Designing a small binder for the strand edge of a bacterial acyltransferase

An exposed protein strand poses a particular chemical problem. Its backbone offers hydrogen bonds, but water already satisfies them, so a binder must replace that water with well-aligned partners while accommodating the neighboring side chains. At this site on an acyltransferase from Pseudomonadota, those neighbors were a mixture of greasy, polar and charged groups, interspersed with glycine-containing loops.

The target sequence, possibly one domain of the enzyme, was: MVIAGNGLLQIGDGTTINEGCRISAFHDVRIGAGCLFAPGVSVLDIDHRFDARDVPIKDQGYRTAPVVIGDEVWLGANAVVVRGVRIGRGAIVGANSVVTRDVPDYAIVGGVPARLLRMRPE

The starting binder, 70 residues long, was: QILVEINIPFYKSGSSGSKKSKSSLIIEKAFDPDISKEEIEKFILNVYEFLKKKNVDISLEELKKMVKYH

Structure prediction before any mutation:
């Protein structure tokens, strides 16, 4: 799927997105081919800024960073992927996990924040 | 910027055994304020084609009614 505007939204062929998911592209969101999004997954490439303590968060504006999800990734139910994260090919994200850091190819991660649990077998 | 939100209510990926779901699928994209109507239409058509490939029973006219602009 090809996107226009001030950024990019791509979803590769064969990717399945189940019910309850939200995909928000304010900058770039790229999703590879053959991915499985379990129900309730959120992909967000935007955050509020919060650097100034003396300004309400709602008044500090936003920042964006691209989200890149490789081919054949499995995102478990209710997983959240935040701005600036790269998830490698063939990775698995456990249900109810929040991915705040890059995930290597074929890694299995889980938790809040998500951490490496193990690698998929070769 | 213009946010185009497509909210497909009662969305279920795949085909048969269609039960109504209370869950939706939300796909949204921000555009520059001077974006052409043609480019927004292309985005909507691309989402439509994705849904058809997933055998979602929806017409383009129905999908267009699910679009909100912010």
């Amino acid at each position: 799927m090809v996107i226009a505007g001030n950024g990019l939204l791509q979803i590769g062929d064969g990717t399945t997105i189940n019910e309850g998911c939200r995909i928000s592209a304010f900058h770039d969101v790229r999703i590879g081919a053959g991915c499985l999004f379990a129900p309730g997954v959120s992909v967000l490439d935007i955050d509020h800024r919060f650097d100034a303590r003396d300004v309400p968060i709602k008044d500090q504006g936003y920042r964006t960073a691209p989200v890149v999800i490789g081919d054949e990734v499995w995102l478990g139910a209710n997983a959240v992927v935040v701005r600036g994260v790269r998830i490698g090919r063939g990775a698995i994200v456990g249900a109810n996990s929040v991915v705040t850091r890059d995930v290597p190819d074929y890694a299995i991660v889980g938790g809040v924040p998500a951490r490496l649990l193990r690698m998929r077998p070769e | 910027q213009i946010l185009v939100e497509i909210n497909i209510p009662f969305y279920k990926s795949g085909s048969s055994g269609s039960k109504k779901s209370k869950s939706s699928l939300i796909i949204e994209k921000a555009f520059d304020p001077d974006i052409s109507k043609e480019e927004i239409e292309k985005f909507i058509l691309n989402v439509y084609e994705f849904l058809k490939k997933k055998n979602v029973d929806i017409s383009l006219e129905e999908l267009k009614k699910m679009v909100k602009y912010h």

All structures and binding effects described here were calculated, and only experiments could confirm them.

In the starting model, the binder's second strand ran alongside the target, with binder Ser24, Ile26, Glu28 and Ala30 making backbone hydrogen bonds along target Gly20 to Ala25. A binder loop carrying Tyr11 lay against target Ile17 to Glu19, and the first helix reached the target's N-terminal region. Each variant was compared with the reference, meaning the best design up to that point. All mutations were in the binder.

Changing isoleucine 26 to leucine weakened predicted binding. Ile26, in the second strand, had hydrogen bonded through its backbone to target Cys21 and Ile23 and rested against target Arg22. With leucine, the complex could not be modelled reliably. Isoleucine branches at its beta carbon, which favors an extended backbone, so moving the branch outward may have made the strand a poorer partner.

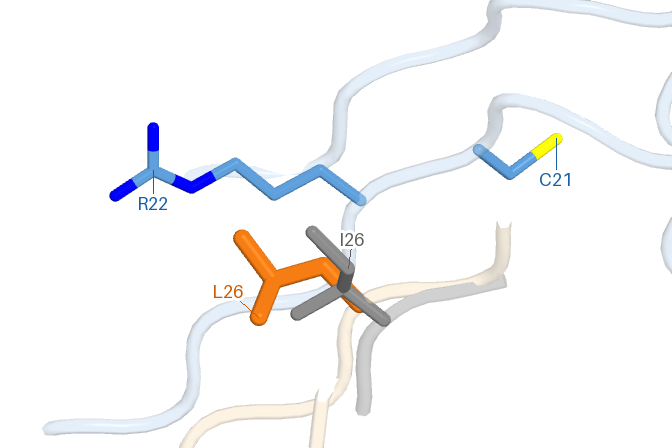
Isoleucine 26 to leucine near target Cys21 and Arg22, with the old side chain in gray, the new one in orange and target residues in blue. These views use one predicted model apiece and draw its polar contacts as dashes; the text follows the consensus of the predictions, so the two can differ.

The variant with glutamine 1 changed to methionine scored below the reference in predicted binding. Gln1, at the binder's N-terminus, had only grazed target Asn6 and Phe26, whereas methionine packed against Phe26. A flexible, nonpolar side chain usually suits an aromatic ring, so this contact did not explain the result.

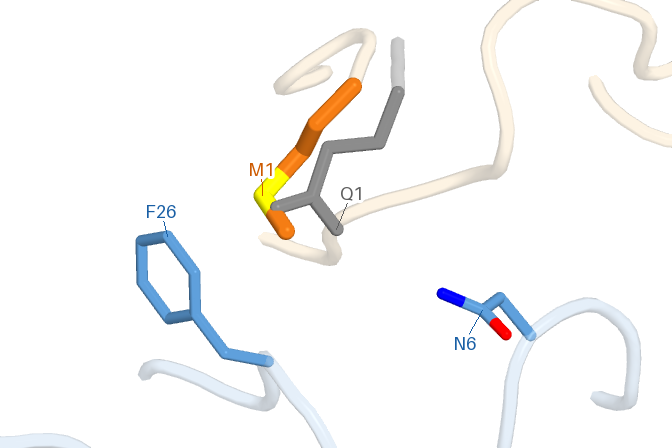
Glutamine 1 to methionine, with target Asn6 and Phe26.

Mutating glutamate 28 to leucine was predicted to be strongly deleterious. Glu28, in the second strand, had formed a salt bridge with target Arg22, hydrogen bonded to and packed against target Ser24, and paired its backbone with target Ile23 and Ala25. The variant had no dependable bound arrangement. Leucine can neither balance an arginine's charge nor accept a side-chain hydrogen bond, which probably accounted for the loss.

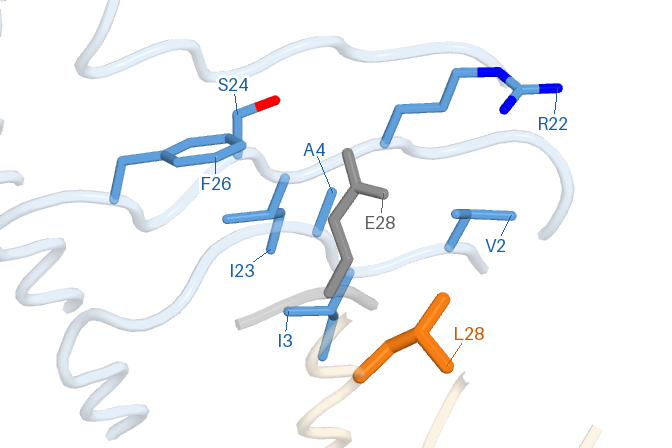
Glutamate 28 to leucine, with nearby target residues including Arg22, Ile23 and Ser24.

With leucine 25 changed to isoleucine, the binder was predicted to bind worse. This strand residue gave up its contact with target Cys21 and lay against target Ile17 and Asn18 instead. Binder Tyr11 lost its packing on those same two residues, while binder Phe10 picked up target Glu19. The reshaped side chain may have competed with the tyrosine for space.

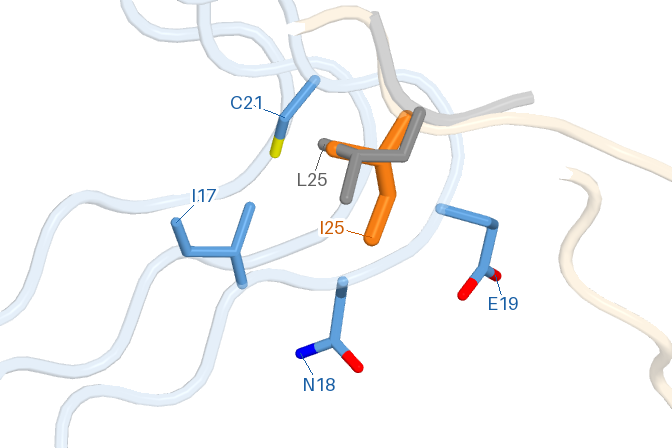
Leucine 25 to isoleucine, with target Ile17, Asn18, Glu19 and Cys21.

Combining phenylalanine 31 to glycine with aspartate 32 to alanine made predicted binding much weaker. At the end of the second strand, Phe31 had covered target Gly5, and the following loop residue, Asp32, had touched target Asn6. No trustworthy pose emerged. Glycine removes a broad packing surface and loosens the backbone, but the effect could not be separated from that of losing the aspartate.

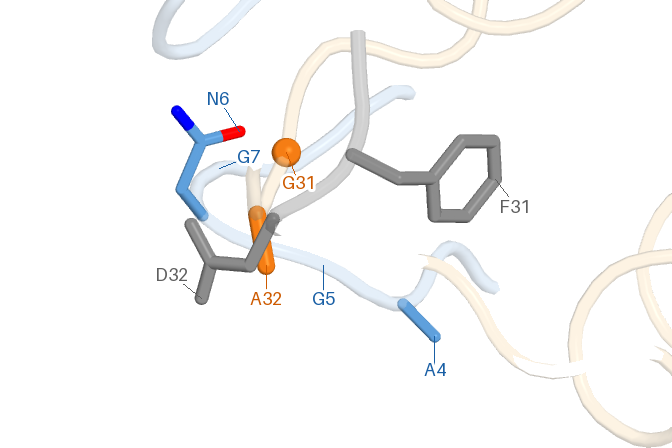
Phenylalanine 31 to glycine and aspartate 32 to alanine, overlaid on the reference pose near target Gly5 and Asn6.

Changing lysine 54 to glutamine strengthened predicted binding. From the first helix, Lys54 had hydrogen bonded to the backbone of target Thr15. Glutamine kept that bond and added one to the backbone of target Ile17, which binder Lys12 now also reached. An amide can both donate and accept hydrogen bonds, whereas lysine only donates, so glutamine plausibly matched this exposed backbone better. This variant became the reference.

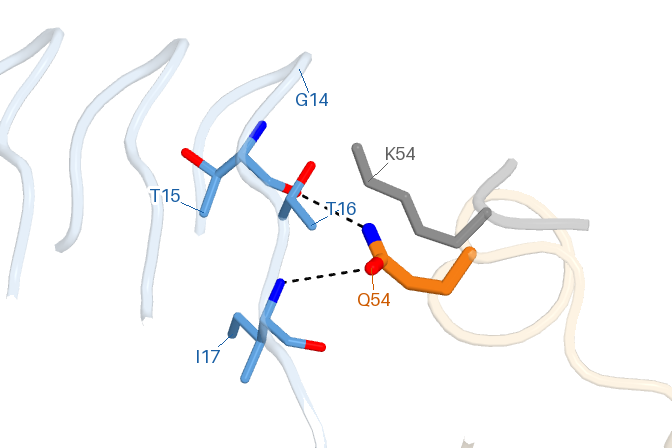
Lysine 54 to glutamine, beside target Gly14 to Ile17.

A variant carrying lysine 29 to tyrosine and alanine 30 to phenylalanine scored far below the new reference in predicted binding. Lys29 had lain against target Leu8, while Ala30 had paired its backbone with target Ala25 and touched target Phe26. The variant could not be placed with confidence. Adjacent aromatic rings may have crowded the paired strands, although neither mutation was tested alone.

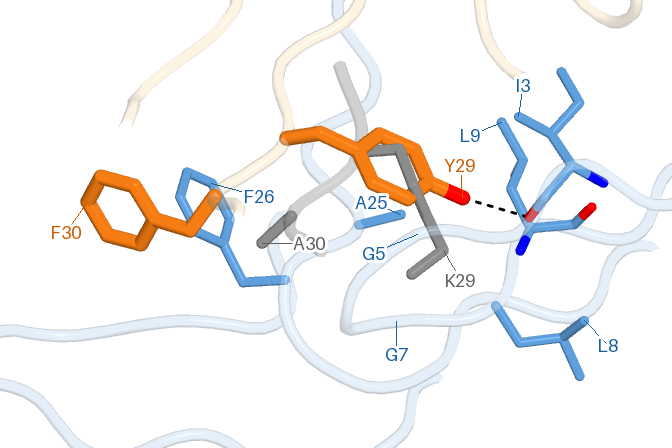
Lysine 29 to tyrosine and alanine 30 to phenylalanine, with target residues including Leu8, Ala25 and Phe26.

Isoleucine 26 to leucine together with lysine 29 to histidine was predicted to bind much worse. The original residues had supplied backbone bonds to target Cys21 and Ile23 and packing against target Arg22 and Leu8, but the variant's position on the target was uncertain. Because leucine had already been unfavorable, this said little about histidine.

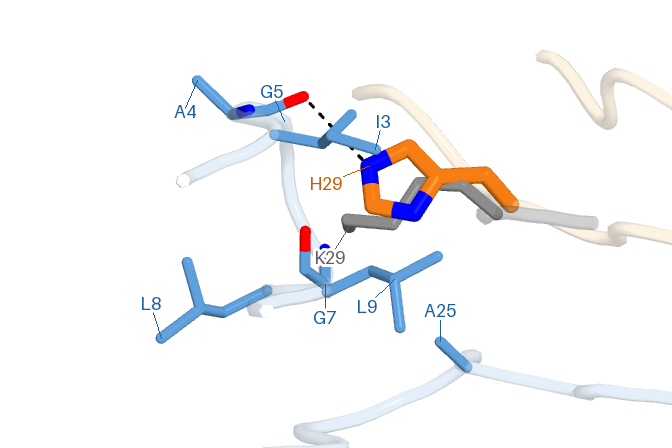
Lysine 29 to histidine, with target residues including Ile3, Leu8, Leu9 and Ala25.

On its own in the Gln54 reference, isoleucine 26 to leucine underperformed by a wide margin in silico. Here leucine retained the backbone bonds to target Cys21 and Ile23 and the contact with target Arg22. However, binder Tyr11 lost its hydrogen bond to target Ile17 and its packing on Ile17 and Asn18, and binder Phe10 settled against target Asn18 and Glu19. Thus the earlier pair had not needed histidine to suffer a large predicted loss.

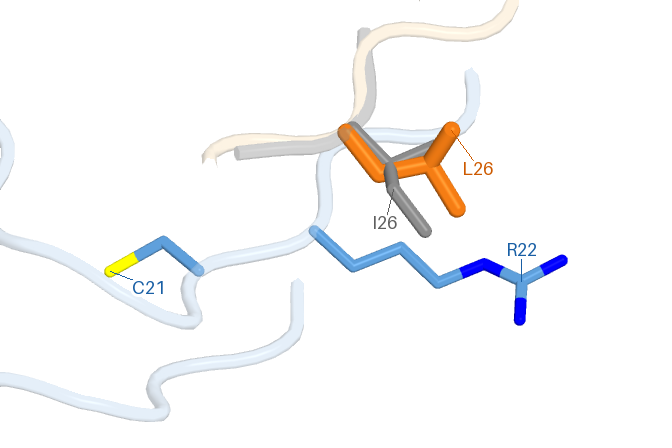
Isoleucine 26 to leucine in the Gln54 background, with target Cys21 and Arg22.

Glutamine 1 to methionine, now made alongside Gln54, was predicted to be beneficial. Methionine again turned a glancing contact with target Phe26 into packing, and binder Lys29 gained a contact with target Ala25. Covering the ring may have helped, but the same packing had appeared when this mutation was unfavorable, so the contacts did not clearly explain the reversal. The variant became the reference, carrying Met1 and Gln54.

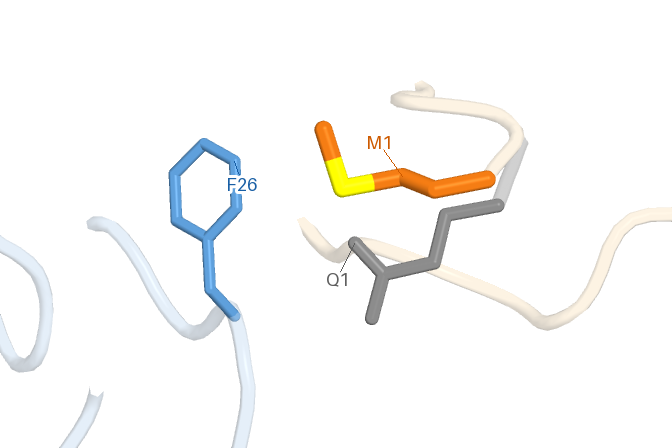
Glutamine 1 to methionine in the Gln54 background, with target Phe26.

Predicted binding was far weaker when leucine 25 to glutamate was combined with valine 47 to isoleucine. Leu25 had rested on target Cys21, whereas Val47, in the first helix, had no persistent target contact in this reference. The variant yielded no reliable complex. Placing a charge at a nonpolar contact seemed the likelier cause, though the larger helix residue could have disturbed the binder's own packing.

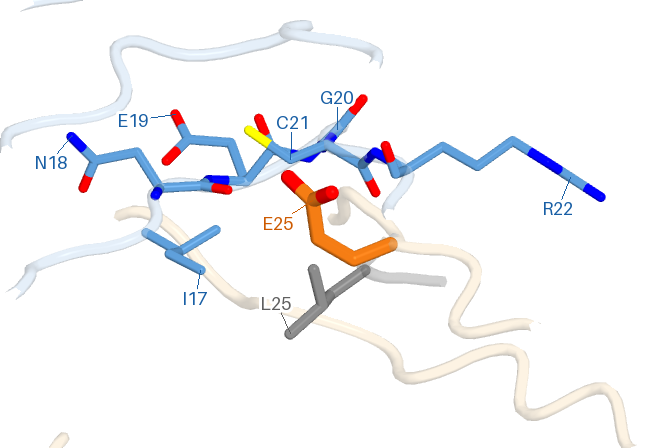
Leucine 25 to glutamate, overlaid on the reference pose beside target Ile17 to Arg22.

Changing tyrosine 11 to arginine was predicted to be deleterious. The tyrosine had hydrogen bonded to the backbone of target Ile17 and packed along Ile17, Asn18 and Glu19. Arginine made no lasting contact, even with the acidic Glu19, and binder Lys12 lost its bond to target Ile17. Binder Phe10 moved onto target Asn18 and Glu19, and binder Glu5 formed a salt bridge with target Arg22, but these gains apparently did not replace the tyrosine.

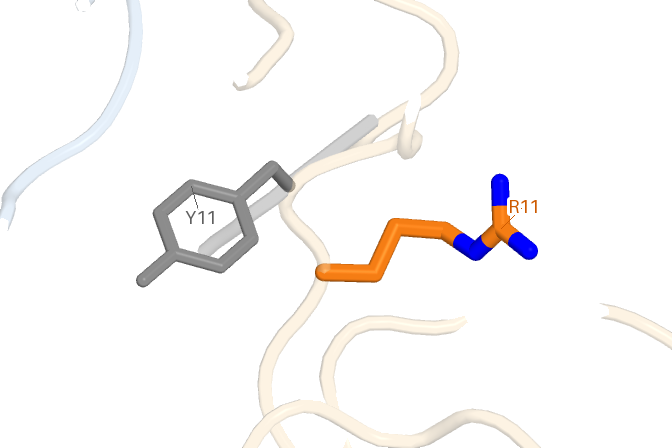
Tyrosine 11 to arginine, with the reference binder overlaid on the variant's pose and no target residue near enough to draw.

The pairing of leucine 25 to alanine with glutamate 28 to tyrosine greatly underperformed the reference in silico. It shortened the side chain that had touched target Cys21 and removed the carboxylate that had engaged target Arg22 and Ser24. No credible pose remained, and either change could have been responsible.

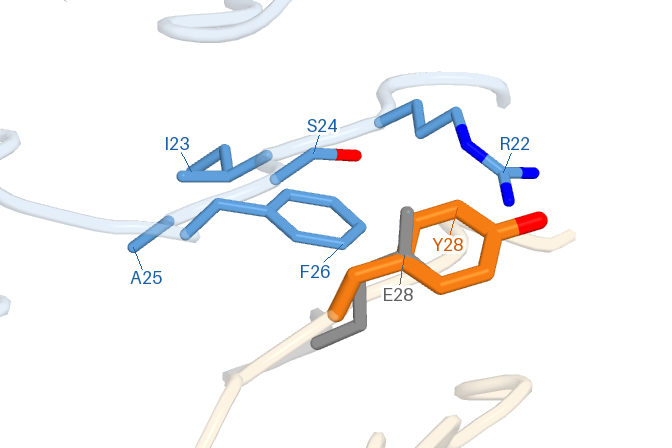
Glutamate 28 to tyrosine, overlaid on the reference pose beside target Arg22 to Phe26.

With glutamate 5 changed to methionine and glutamate 28 to valine, the binder was predicted to bind far worse. Glu5, in the first strand, had only brushed target Arg22, while Glu28 had formed the salt bridge. The bound arrangement became uncertain. Although valine suits strands, this pair removed both acids near the arginine, and the result was consistent with a need for negative charge there.

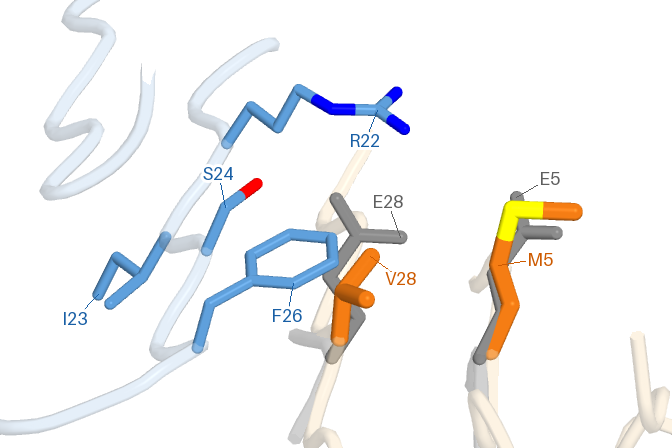
Glutamate 28 to valine and glutamate 5 to methionine, overlaid on the reference pose near target Arg22, Ile23, Ser24 and Phe26.

In the reference containing Met1 and Gln54, isoleucine 26 to leucine made predicted binding much weaker. The backbone bonds to target Cys21 and Ile23 and the packing on target Arg22 survived, and binder Lys29 even gained target Leu9. These contacts did not account for the loss. Since the tyrosine contacts persisted this time, strand preference or side-chain shape offered a more consistent, though unproven, explanation across backgrounds.

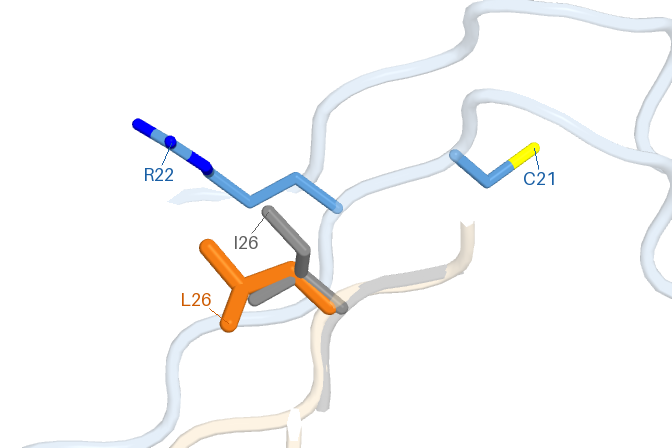
Isoleucine 26 to leucine in the Met1 and Gln54 background, with target Cys21 and Arg22.

Tyrosine 11 to isoleucine scored far below the reference in predicted binding. Like arginine, isoleucine made no sustained target contact, binder Lys12 lost its bond to target Ile17, and binder Phe10 shifted onto target Asn18 and Glu19. Neither charge nor nonpolar bulk had substituted for tyrosine, suggesting that this loop benefited from a flat ring combined with a hydrogen-bonding group.

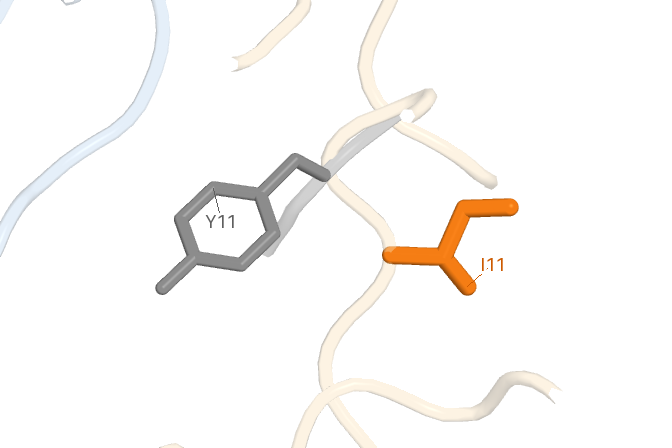
Tyrosine 11 to isoleucine, with the reference binder overlaid on the variant's pose and no target residue within drawing range.

The variant combining phenylalanine 10 to histidine with lysine 29 to valine outperformed the reference in silico. Neither residue at loop position 10 touched the target consistently. Lys29 had contacted target Gly7, Leu8 and Ala25, whereas valine nestled against target Ala4, Leu8 and Leu9. Binder Phe31 also gained target Leu8, and binder Lys12 exchanged its bond to target Ile17 for a salt bridge with target Glu19. Binder Tyr11 lost its packing on Ile17, and binder Asp32 lost a hydrogen bond to target Asn6. A compact, beta-branched side chain plausibly suited both the strand and the nonpolar patch, but histidine may have contributed by altering the loop. Both mutations entered the reference.

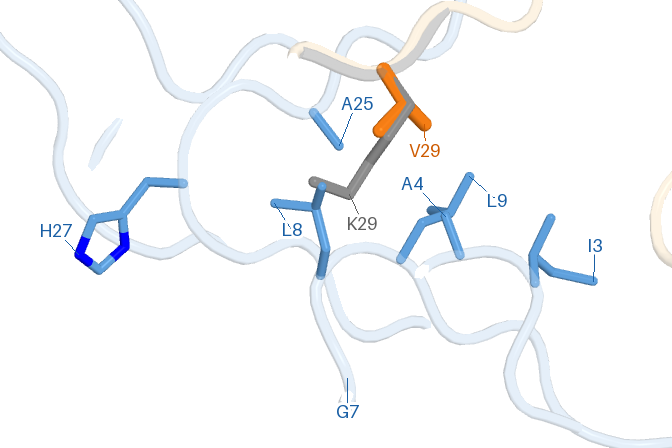
Lysine 29 to valine, with target residues including Ala4, Gly7, Leu8, Leu9 and Ala25.

Changing serine 59 to threonine was predicted to be essentially neutral. Neither side chain at this loop position held a contact with the target, so the added methyl group presumably had little to influence. Serine was retained.

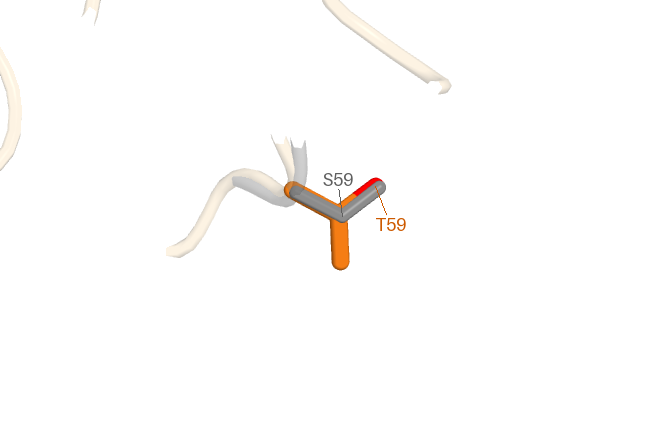
Serine 59 to threonine, with no target residue close enough to be shown.

The best design overall therefore carried glutamine 1 to methionine, phenylalanine 10 to histidine, lysine 29 to valine and lysine 54 to glutamine. It was predicted to bind far better than the starting binder, and its interface was modelled with confidence.

Its sequence was: MILVEINIPHYKSGSSGSKKSKSSLIIEVAFDPDISKEEIEKFILNVYEFLKKQNVDISLEELKKMVKYH

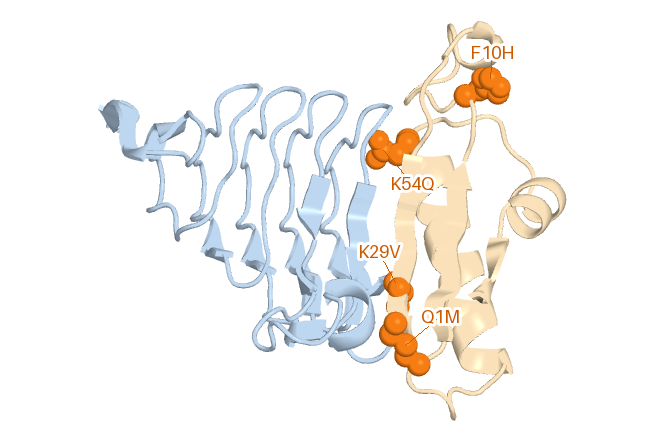
The final complex, with the target in pale blue, the binder in pale orange and side chains that differ from the start as orange spheres.

For this target, the predictions favored a binder strand paired with target Gly20 to Ala25, carrying leucine at position 25 against target Cys21, isoleucine at 26 against target Arg22, and glutamate at 28 to meet target Arg22 and Ser24. Beside it, they favored binder Tyr11 and the amide of binder Gln54 for the exposed backbone around target Thr15 to Ile17. Nonpolar binder residues covered the greasy patches, with Val29 and Phe31 at target Ala4 and Leu8, and Met1, Leu3 and Ala30 at target Phe26. Support for Val29 came only together with His10, and the benefit of Met1 depended on the background. Binder Phe43, Asn46, Phe50 and Lys53 completed the helix contacts but were never varied.

The predictions argued against replacing binder Tyr11 or Glu28, and against interchanging leucine and isoleucine at positions 25 and 26. With less certainty about the individual mutations, they also disfavored a charge at 25, paired aromatic residues at 29 and 30, and trimming the side chains at 31 and 32.